# Editing a nanobody against a colicin D domain-containing protein

The target was a colicin D domain-containing protein from *Mycobacterium persicum*.

Target sequence: MERKYYHAKDFGVTDSRGRAGFDAFDRAVKQVVNDPATMHIQGTYRGQPAIIDYNPKSGLCVIQTPDGRFISGWRLNYEQAAYVLNEGKLGGD

Starting nanobody, numbered sequentially along the chain: EVQLVESGGGLVQAGESLRLSCAASGSIASAKLVGWYRQPPGKQREGVAAIVRRNVEIYAESVKGRFAISKANAKNTVYLQMNSLRPEDTAVYYCKVDRGNQTYWGQGTQVTVSS

Computed backbone of the complex, before any changes:
Amino acid sequence: MERKYYHAKDFGVTDSRGRAGFDAFDRAVKQVVNDPATMHIQGTYRGQPAIIDYNPKSGLCVIQTPDGRFISGWRLNYEQAAYVLNEGKLGGD
Amino acid sequence: EVQLVESGGGLVQAGESLRLSCAASGSIASAKLVGWYRQPPGKQREGVAAIVRRNVEIYAESVKGRFAISKANAKNTVYLQMNSLRPEDTAVYYCKVDRGNQTYWGQGTQVTVSS
């Protein structure tokens, strides 16, 4: 969460960087992952196996290791969303 | 080879609606992407809306909530409903189809939105 906190605004988290902000970001990420509309795509991130969780309503994306650890997340632009949905890839394959 | 012909463009006032159609000469049911791009005056072509694999719809942030894409596979036709049009939506609108390893583009239809 800490290394990727500059993405927290995409998830609606405006808290200052700190424990409260990290906890809010973690909750927002989990809300996206657990949303029934979110698609869970087994693909690759930067050439490595990953689960890509993409919510087509919000455009938000969460990237996890295959064993469920958070890697990153942000709101995808149009071309990123198309690439994830068509190829299962993100981050420069 | 698939040929794409756009229609439905025109001149409208800000706040009005237009519906674009794109007729394809071949099947679009198996396409990886069917969608709409636009080229504003003096700018590069940009994505607007698409239907991709698993029939998921994607939209440029600037058009979310205002534009709606749809398709009729039986008619090999893709549509773009454009509501609440703004002057910055002024562009040539192009239909795009990605099928197999090939990309097909239409010749474009002009949309002009005056204030």
């Amino acid at each position: 969460m800490e290394r990727k906190y500059y993405h927290a605004k995409d998830f609606g988290v405006t808290d200052s960087r700190g424990r409260a902000g990290f906890d809010a970001f973690d909750r927002a990420v989990k809300q996206v992952v657990n949303d029934p509309a979110t698609m869970h795509i087994q693909g690759t991130y930067r050439g490595q196996p990953a689960i890509i969780d993409y919510n087509p309503k919000s455009g938000l994306c969460v990237i996890q290791t295959p064993d469920g650890r958070f890697i990153s997340g942000w709101r995808l632009n149009y071309e990123q969303a198309a690439y994830v949905l068509n190829e299962g890839k993100l981050g420069g394959d | 080879e698939v040929q794409l012909v756009e229609s439905g463009g025109g001149l409208v006032q800000a706040g009005e609606s237009l519906r674009l159609s794109c007729a394809a000469s071949g099947s679009i049911a198996s396409a990886k992407l069917v969608g709409w791009y636009r080229q504003p005056p003096g700018k590069q072509r940009e994505g607007v809306a698409a239907i991709v694999r698993r029939n998921v719809e994607i939209y440029a942030e600037s058009v979310k909530g205002r534009f709606a894409i749809s398709k009729a596979n039986a008619k090999n036709t893709v549509y773009l409903q454009m509501n609440s049009l703004r002057p910055e939506d002024t562009a040539v609108y192009y239909c795009k189809v990605d099928r197999g390893n090939q990309t097909y583009w239409g010749q474009g239809t002009q949309v002009t939105v005056s204030s």

All structures and outcomes here were computed rather than measured, and real binding may differ.

## Step 1: V52L and I58P

The CDR2 edits V52L and I58P were predicted to impair binding. Neither the starting nanobody nor the variant was placed reliably on the target, so contacts could not explain the result. The start remained the working design.

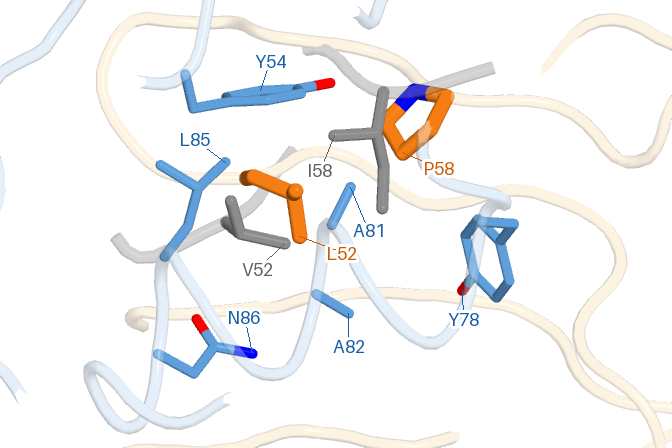
V52L and I58P near target Tyr78, Ala82 and Leu85, with old side chains gray, new ones orange and target residues blue. Throughout, dashed lines are the polar contacts of just the one model drawn; a bond that most other predictions lack is treated as absent in the text.

## Step 2: A50L and R53Q

With A50L and R53Q in CDR2, the nanobody underperformed in silico. One edit added bulk and the other removed a positive charge, but the pose stayed too uncertain to suggest a cause. Both were dropped.

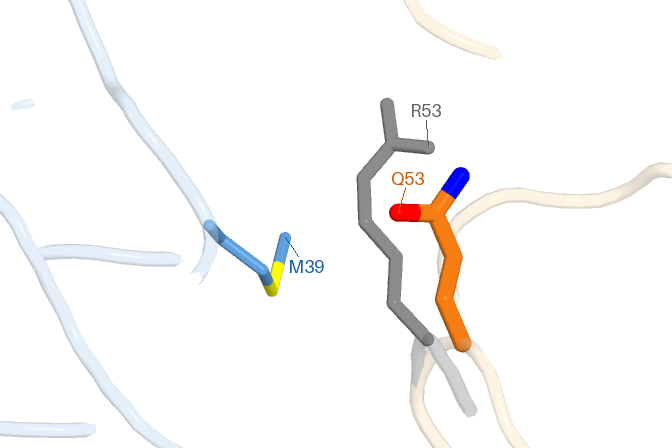
R53Q near target Met39, with the old binder laid onto the new pose.

## Step 3: R53H and I58R

Predicted affinity decreased with R53H and I58R. This pair also failed to give CDR2 a dependable position on the target, leaving no contacts to interpret, and it was discarded.

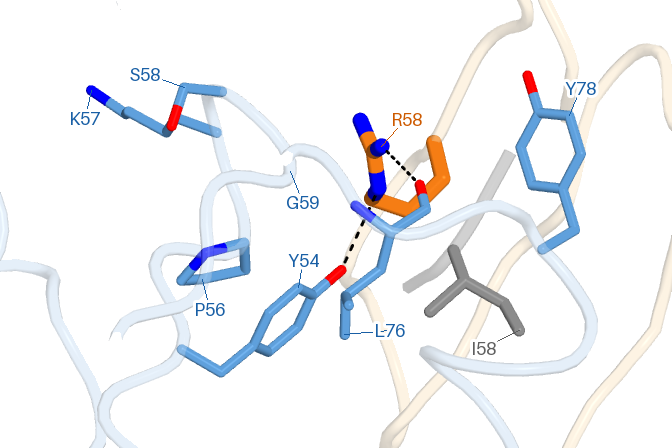
I58R near target Tyr54, Pro56, Lys57 and Tyr78.

## Step 4: V52F

V52F alone was predicted to improve binding greatly. The nanobody now took a defined pose, with its Phe52 lying against target Ala82, Leu85 and Asn86. The broad aromatic ring probably covered this partly nonpolar helix surface as the short valine could not. This variant became the working design.

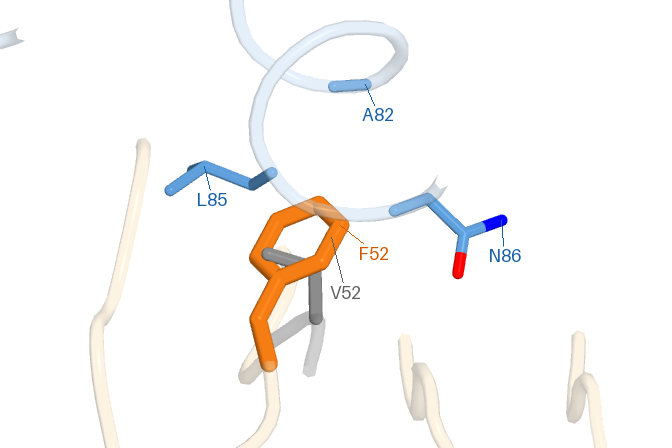
V52F beside target Ala82, Leu85 and Asn86.

## Step 5: F52G and I58V

The combination of F52G and I58V underperformed in silico and was rejected. The ring's packing gave way to a backbone hydrogen bond with target Asn86. Binder Val58 kept isoleucine's contacts with target Tyr78 and Ala82 but lost Ala81 and Leu85. The pose shifted, separating binder Val56 from target Met39 and Pro56, and new contacts elsewhere apparently did not compensate.

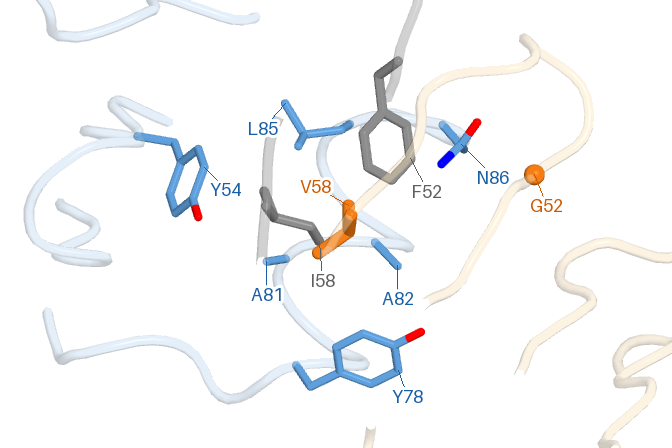
F52G and I58V near target Tyr78, Ala82, Leu85 and Asn86.

## Step 6: R53K

R53K left predicted affinity essentially unchanged and was not adopted. Neither arginine nor lysine made lasting contact with the target, consistent with a conservative swap contributing little.

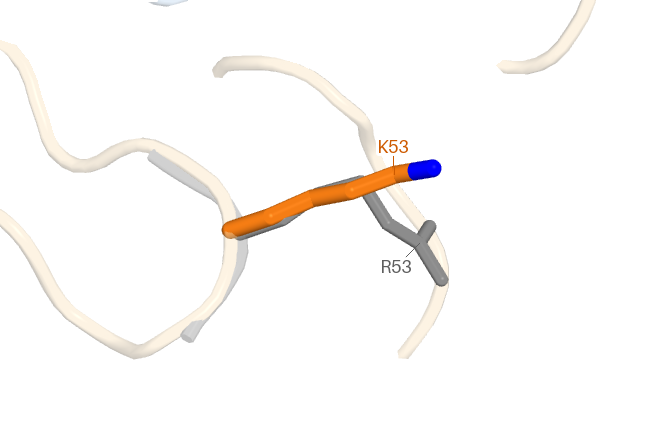
R53K, with no target residue close enough to draw.

## Step 7: L33E and N55G

Predicted affinity increased with L33E in CDR1 and N55G in CDR2, and both entered the working design. Binder Leu33 had only grazed target Asn86, whereas Glu33 hydrogen-bonded to it, as suits a carboxylate beside an amide. Binder position 55 made no stable contact before or after.

Elsewhere, binder Lys32 gained packing with target Asn86, and framework Tyr37 with target Tyr78, while binder Asp98 lost its hydrogen bond to Asn86. The glutamate offered a plausible explanation, but the edits' contributions were not separated.

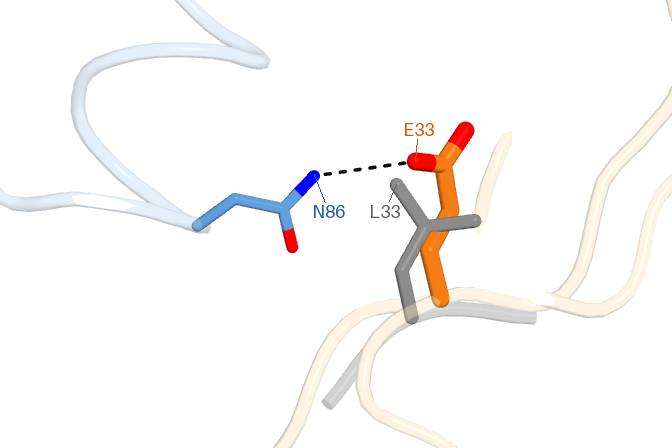
L33E beside target Asn86.

## Step 8: R54K and Y59S

R54K and Y59S made no appreciable difference in silico, so the working design stood. Binder Lys54 lost arginine's faint contact with target Met39, and binder Ser59 brushed target Tyr78 as tyrosine had. Both CDR2 side chains appeared peripheral.

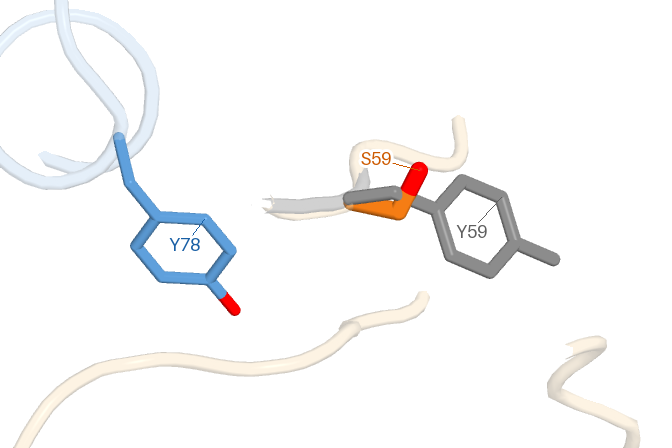
Y59S beside target Tyr78.

## Step 9: F52V and I58V

Together, F52V and I58V were predicted to impair binding severely and were discarded. Binder Phe52 had covered target Ala82, Leu85 and Asn86, while binder Ile58 had rested against target Tyr78, Ala81 and Ala82. With both shortened, no reliable pose remained, suggesting that nonpolar character needed sufficient reach too.

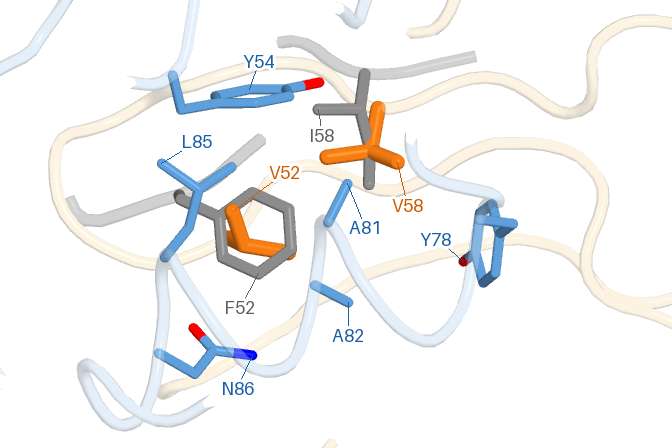
F52V and I58V near target Tyr78, Ala81, Ala82 and Leu85.

## Step 10: F52D and R54K

Predicted affinity decreased sharply with F52D and R54K, and neither was kept. The nanobody's placement became uncertain. Since R54K had been tolerated in step 8, the likelier cause was aspartate, a short, charged substitute for the ring facing target Ala82 and Leu85.

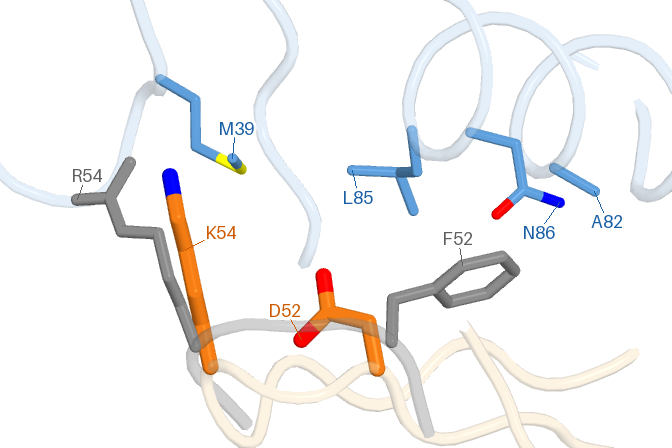
F52D and R54K laid onto the earlier design's pose, near target Met39, Ala82, Leu85 and Asn86.

## Step 11: F52I and V56Y

The variant carrying F52I and V56Y underperformed badly in silico and was set aside. Binder Val56 had nestled against target Met39, Pro56 and Leu85, but the variant lacked a trustworthy pose. Tyrosine may have crowded that patch, although losing the binder's Phe52 might have been enough.

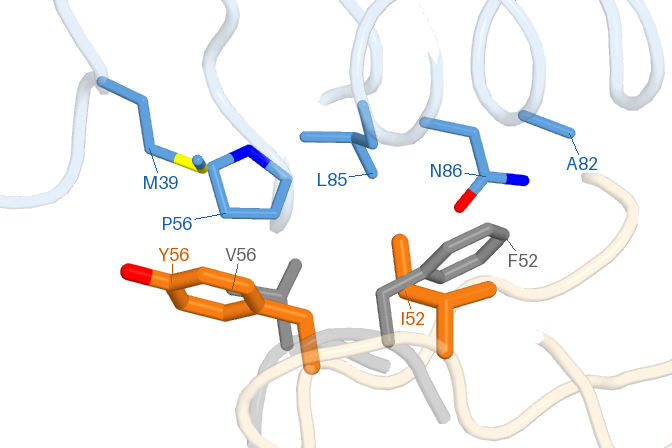
F52I and V56Y near target Met39, Pro56, Ala82 and Leu85.

## Step 12: E33L and I58V

E33L with I58V was predicted to impair binding greatly and was rejected. Even with binder Phe52 present, the pose became unreliable. Leucine could not make glutamate's side-chain hydrogen bonds, and valine offered less surface to target Tyr78, Ala81 and Ala82. Losing the link to target Asn86, reduced packing, or both may have been responsible.

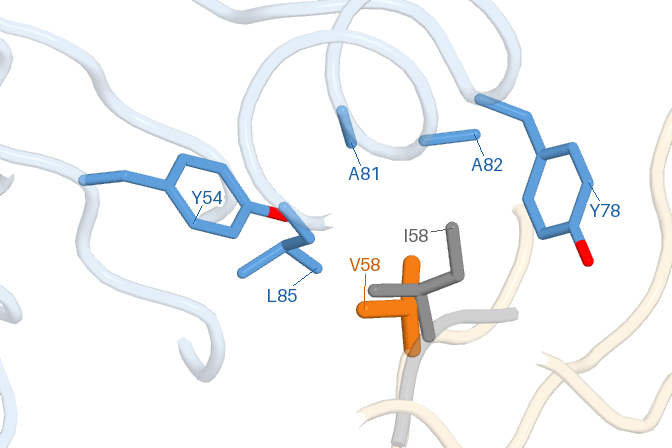
I58V near target Tyr78, Ala81 and Ala82.

## Step 13: F52S

F52S caused a large decrease in predicted affinity and was dropped. The small, polar serine reached target Leu85 but no longer Ala82 or Asn86, and binder Tyr37 lost its packing with target Tyr78. Binder Arg54 and Ile58 gained contacts, evidently without making up the loss. This single edit isolated the value of phenylalanine.

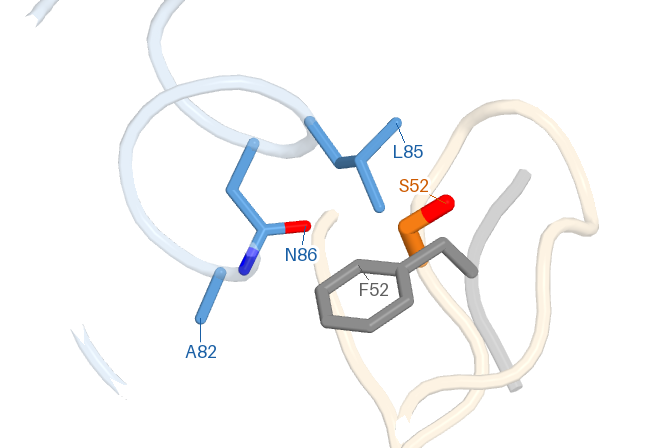
F52S beside target Ala82, Leu85 and Asn86.

## Step 14: R54G and D98I

With R54G in CDR2 and D98I in CDR3, the variant outperformed the working design in silico and replaced it. Contacts at the edited positions explained little: binder Gly54 had no lasting partner, and binder Ile98 skimmed target Asn86 as aspartate had.

Elsewhere, binder Tyr37 gained packing and a hydrogen bond with target Glu79, while binder Lys32 stopped packing against target Asn86. The benefit may have been indirect and could not be assigned to either edit.

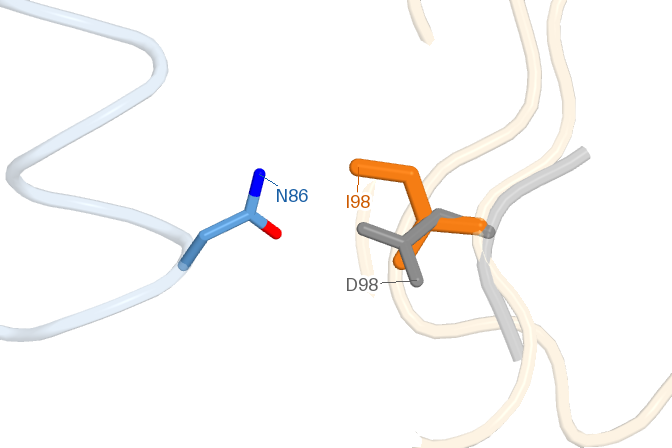
D98I beside target Asn86.

## Step 15: F52I and I98P

Predicted affinity decreased steeply with F52I and I98P, so both were discarded. Binder Ile52 still met target Ala82, Leu85 and Asn86, but binder Pro98 made no steady contact, and binder Tyr37 lost its hold on target Tyr78 and Glu79. Isoleucine may have fitted less well than a flat ring, or proline may have distorted CDR3.

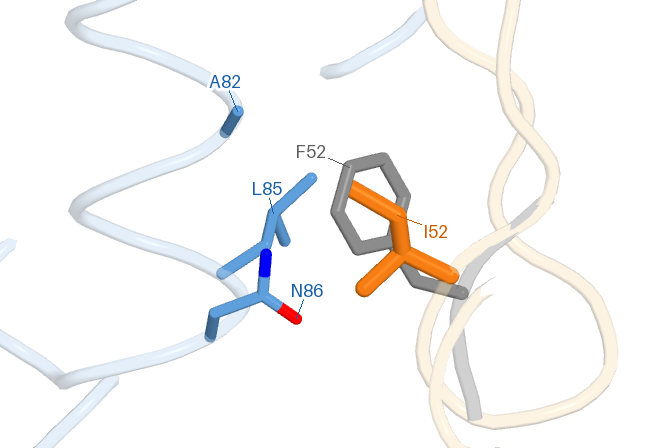
F52I beside target Ala82, Leu85 and Asn86.

## Step 16: A50M and Y59F

A50M and Y59F were predicted to impair binding substantially and were not kept. The backbone of binder Ala50 had hydrogen-bonded to target Tyr78, but the variant could not be placed with confidence. Because binder position 59 had tolerated serine, crowding by the longer methionine seemed the likelier cause.

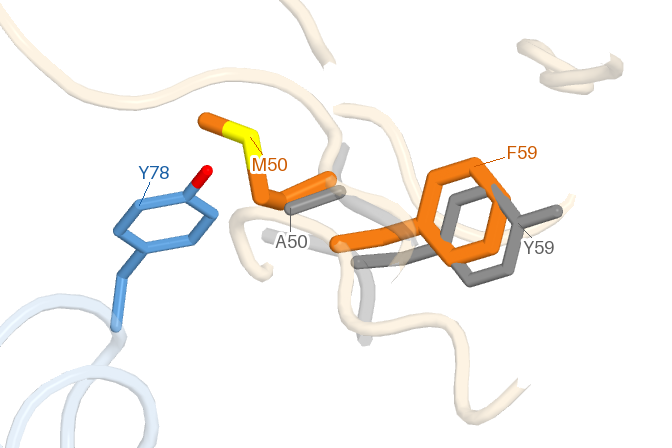
A50M and Y59F beside target Tyr78.

## Step 17: F52I and V56I

The pairing of F52I and V56I underperformed by a wide margin in silico, leaving the working design unchanged. Binder Ile56 retained valine's contacts with target Met39, Pro56 and Leu85, while binder Ile52 kept target Ala82 and Leu85 but lost Asn86. Every variant containing F52I had fared much worse, implicating that edit, though it was never tested alone.

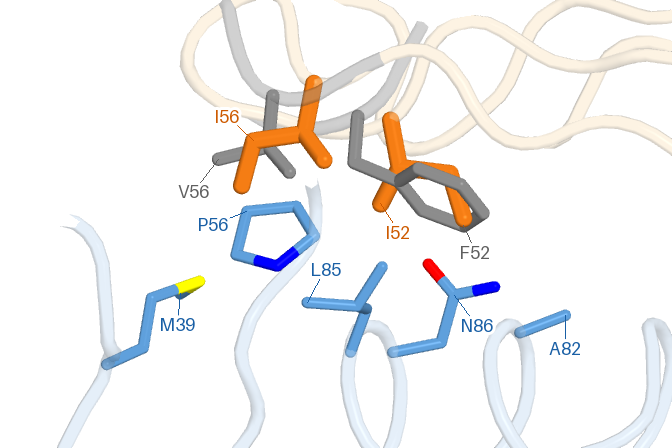
F52I and V56I near target Met39, Pro56, Leu85 and Asn86.

## The final design and what the predictions favor

The best design came from step 14 and carried L33E, V52F, R54G, N55G and D98I. It far outperformed the start in silico, with a moderately confident predicted interface.

Final sequence: EVQLVESGGGLVQAGESLRLSCAASGSIASAKEVGWYRQPPGKQREGVAAIFRGGVEIYAESVKGRFAISKANAKNTVYLQMNSLRPEDTAVYYCKVIRGNQTYWGQGTQVTVSS

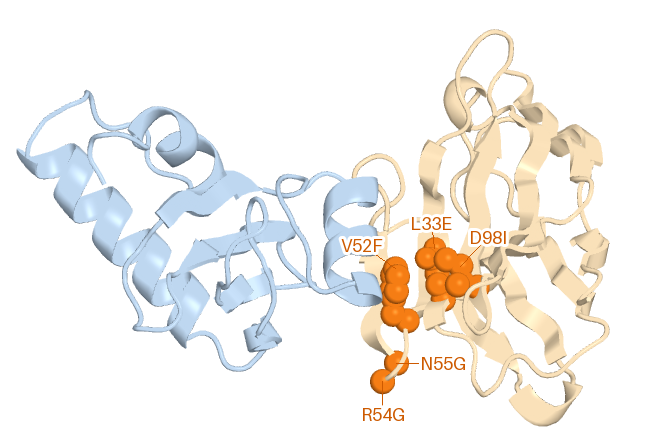
The final complex, with the target pale blue, the binder pale orange and side chains that differ from the start as orange spheres.

The predictions favor a binder that covers the target's helical surface from Tyr78 to Glu87 with a nonpolar CDR2 patch. The clearest preference is for phenylalanine at binder position 52, over target Ala82, Leu85 and Asn86. Medium aliphatic side chains support it: binder Ile58 against target Tyr78, Ala81 and Ala82, and binder Val56 against target Met39, Pro56 and Leu85.

Polar contacts surround this patch in the favored model. Binder Glu33 hydrogen-bonds to target Asn86, binder Lys32 forms a salt bridge with target Glu87, and binder Tyr37 packs against target Tyr78 while hydrogen-bonding to Glu79. The backbones of binder Ala49 and Ala50 also hydrogen-bond to target Tyr78.

Binder positions 53, 54, 55 and 59 appear more forgiving. The predictions argue against smaller or polar residues at binder position 52 and, less certainly because those edits came in pairs, against bulk at 50, shortening at 58 and proline at 98.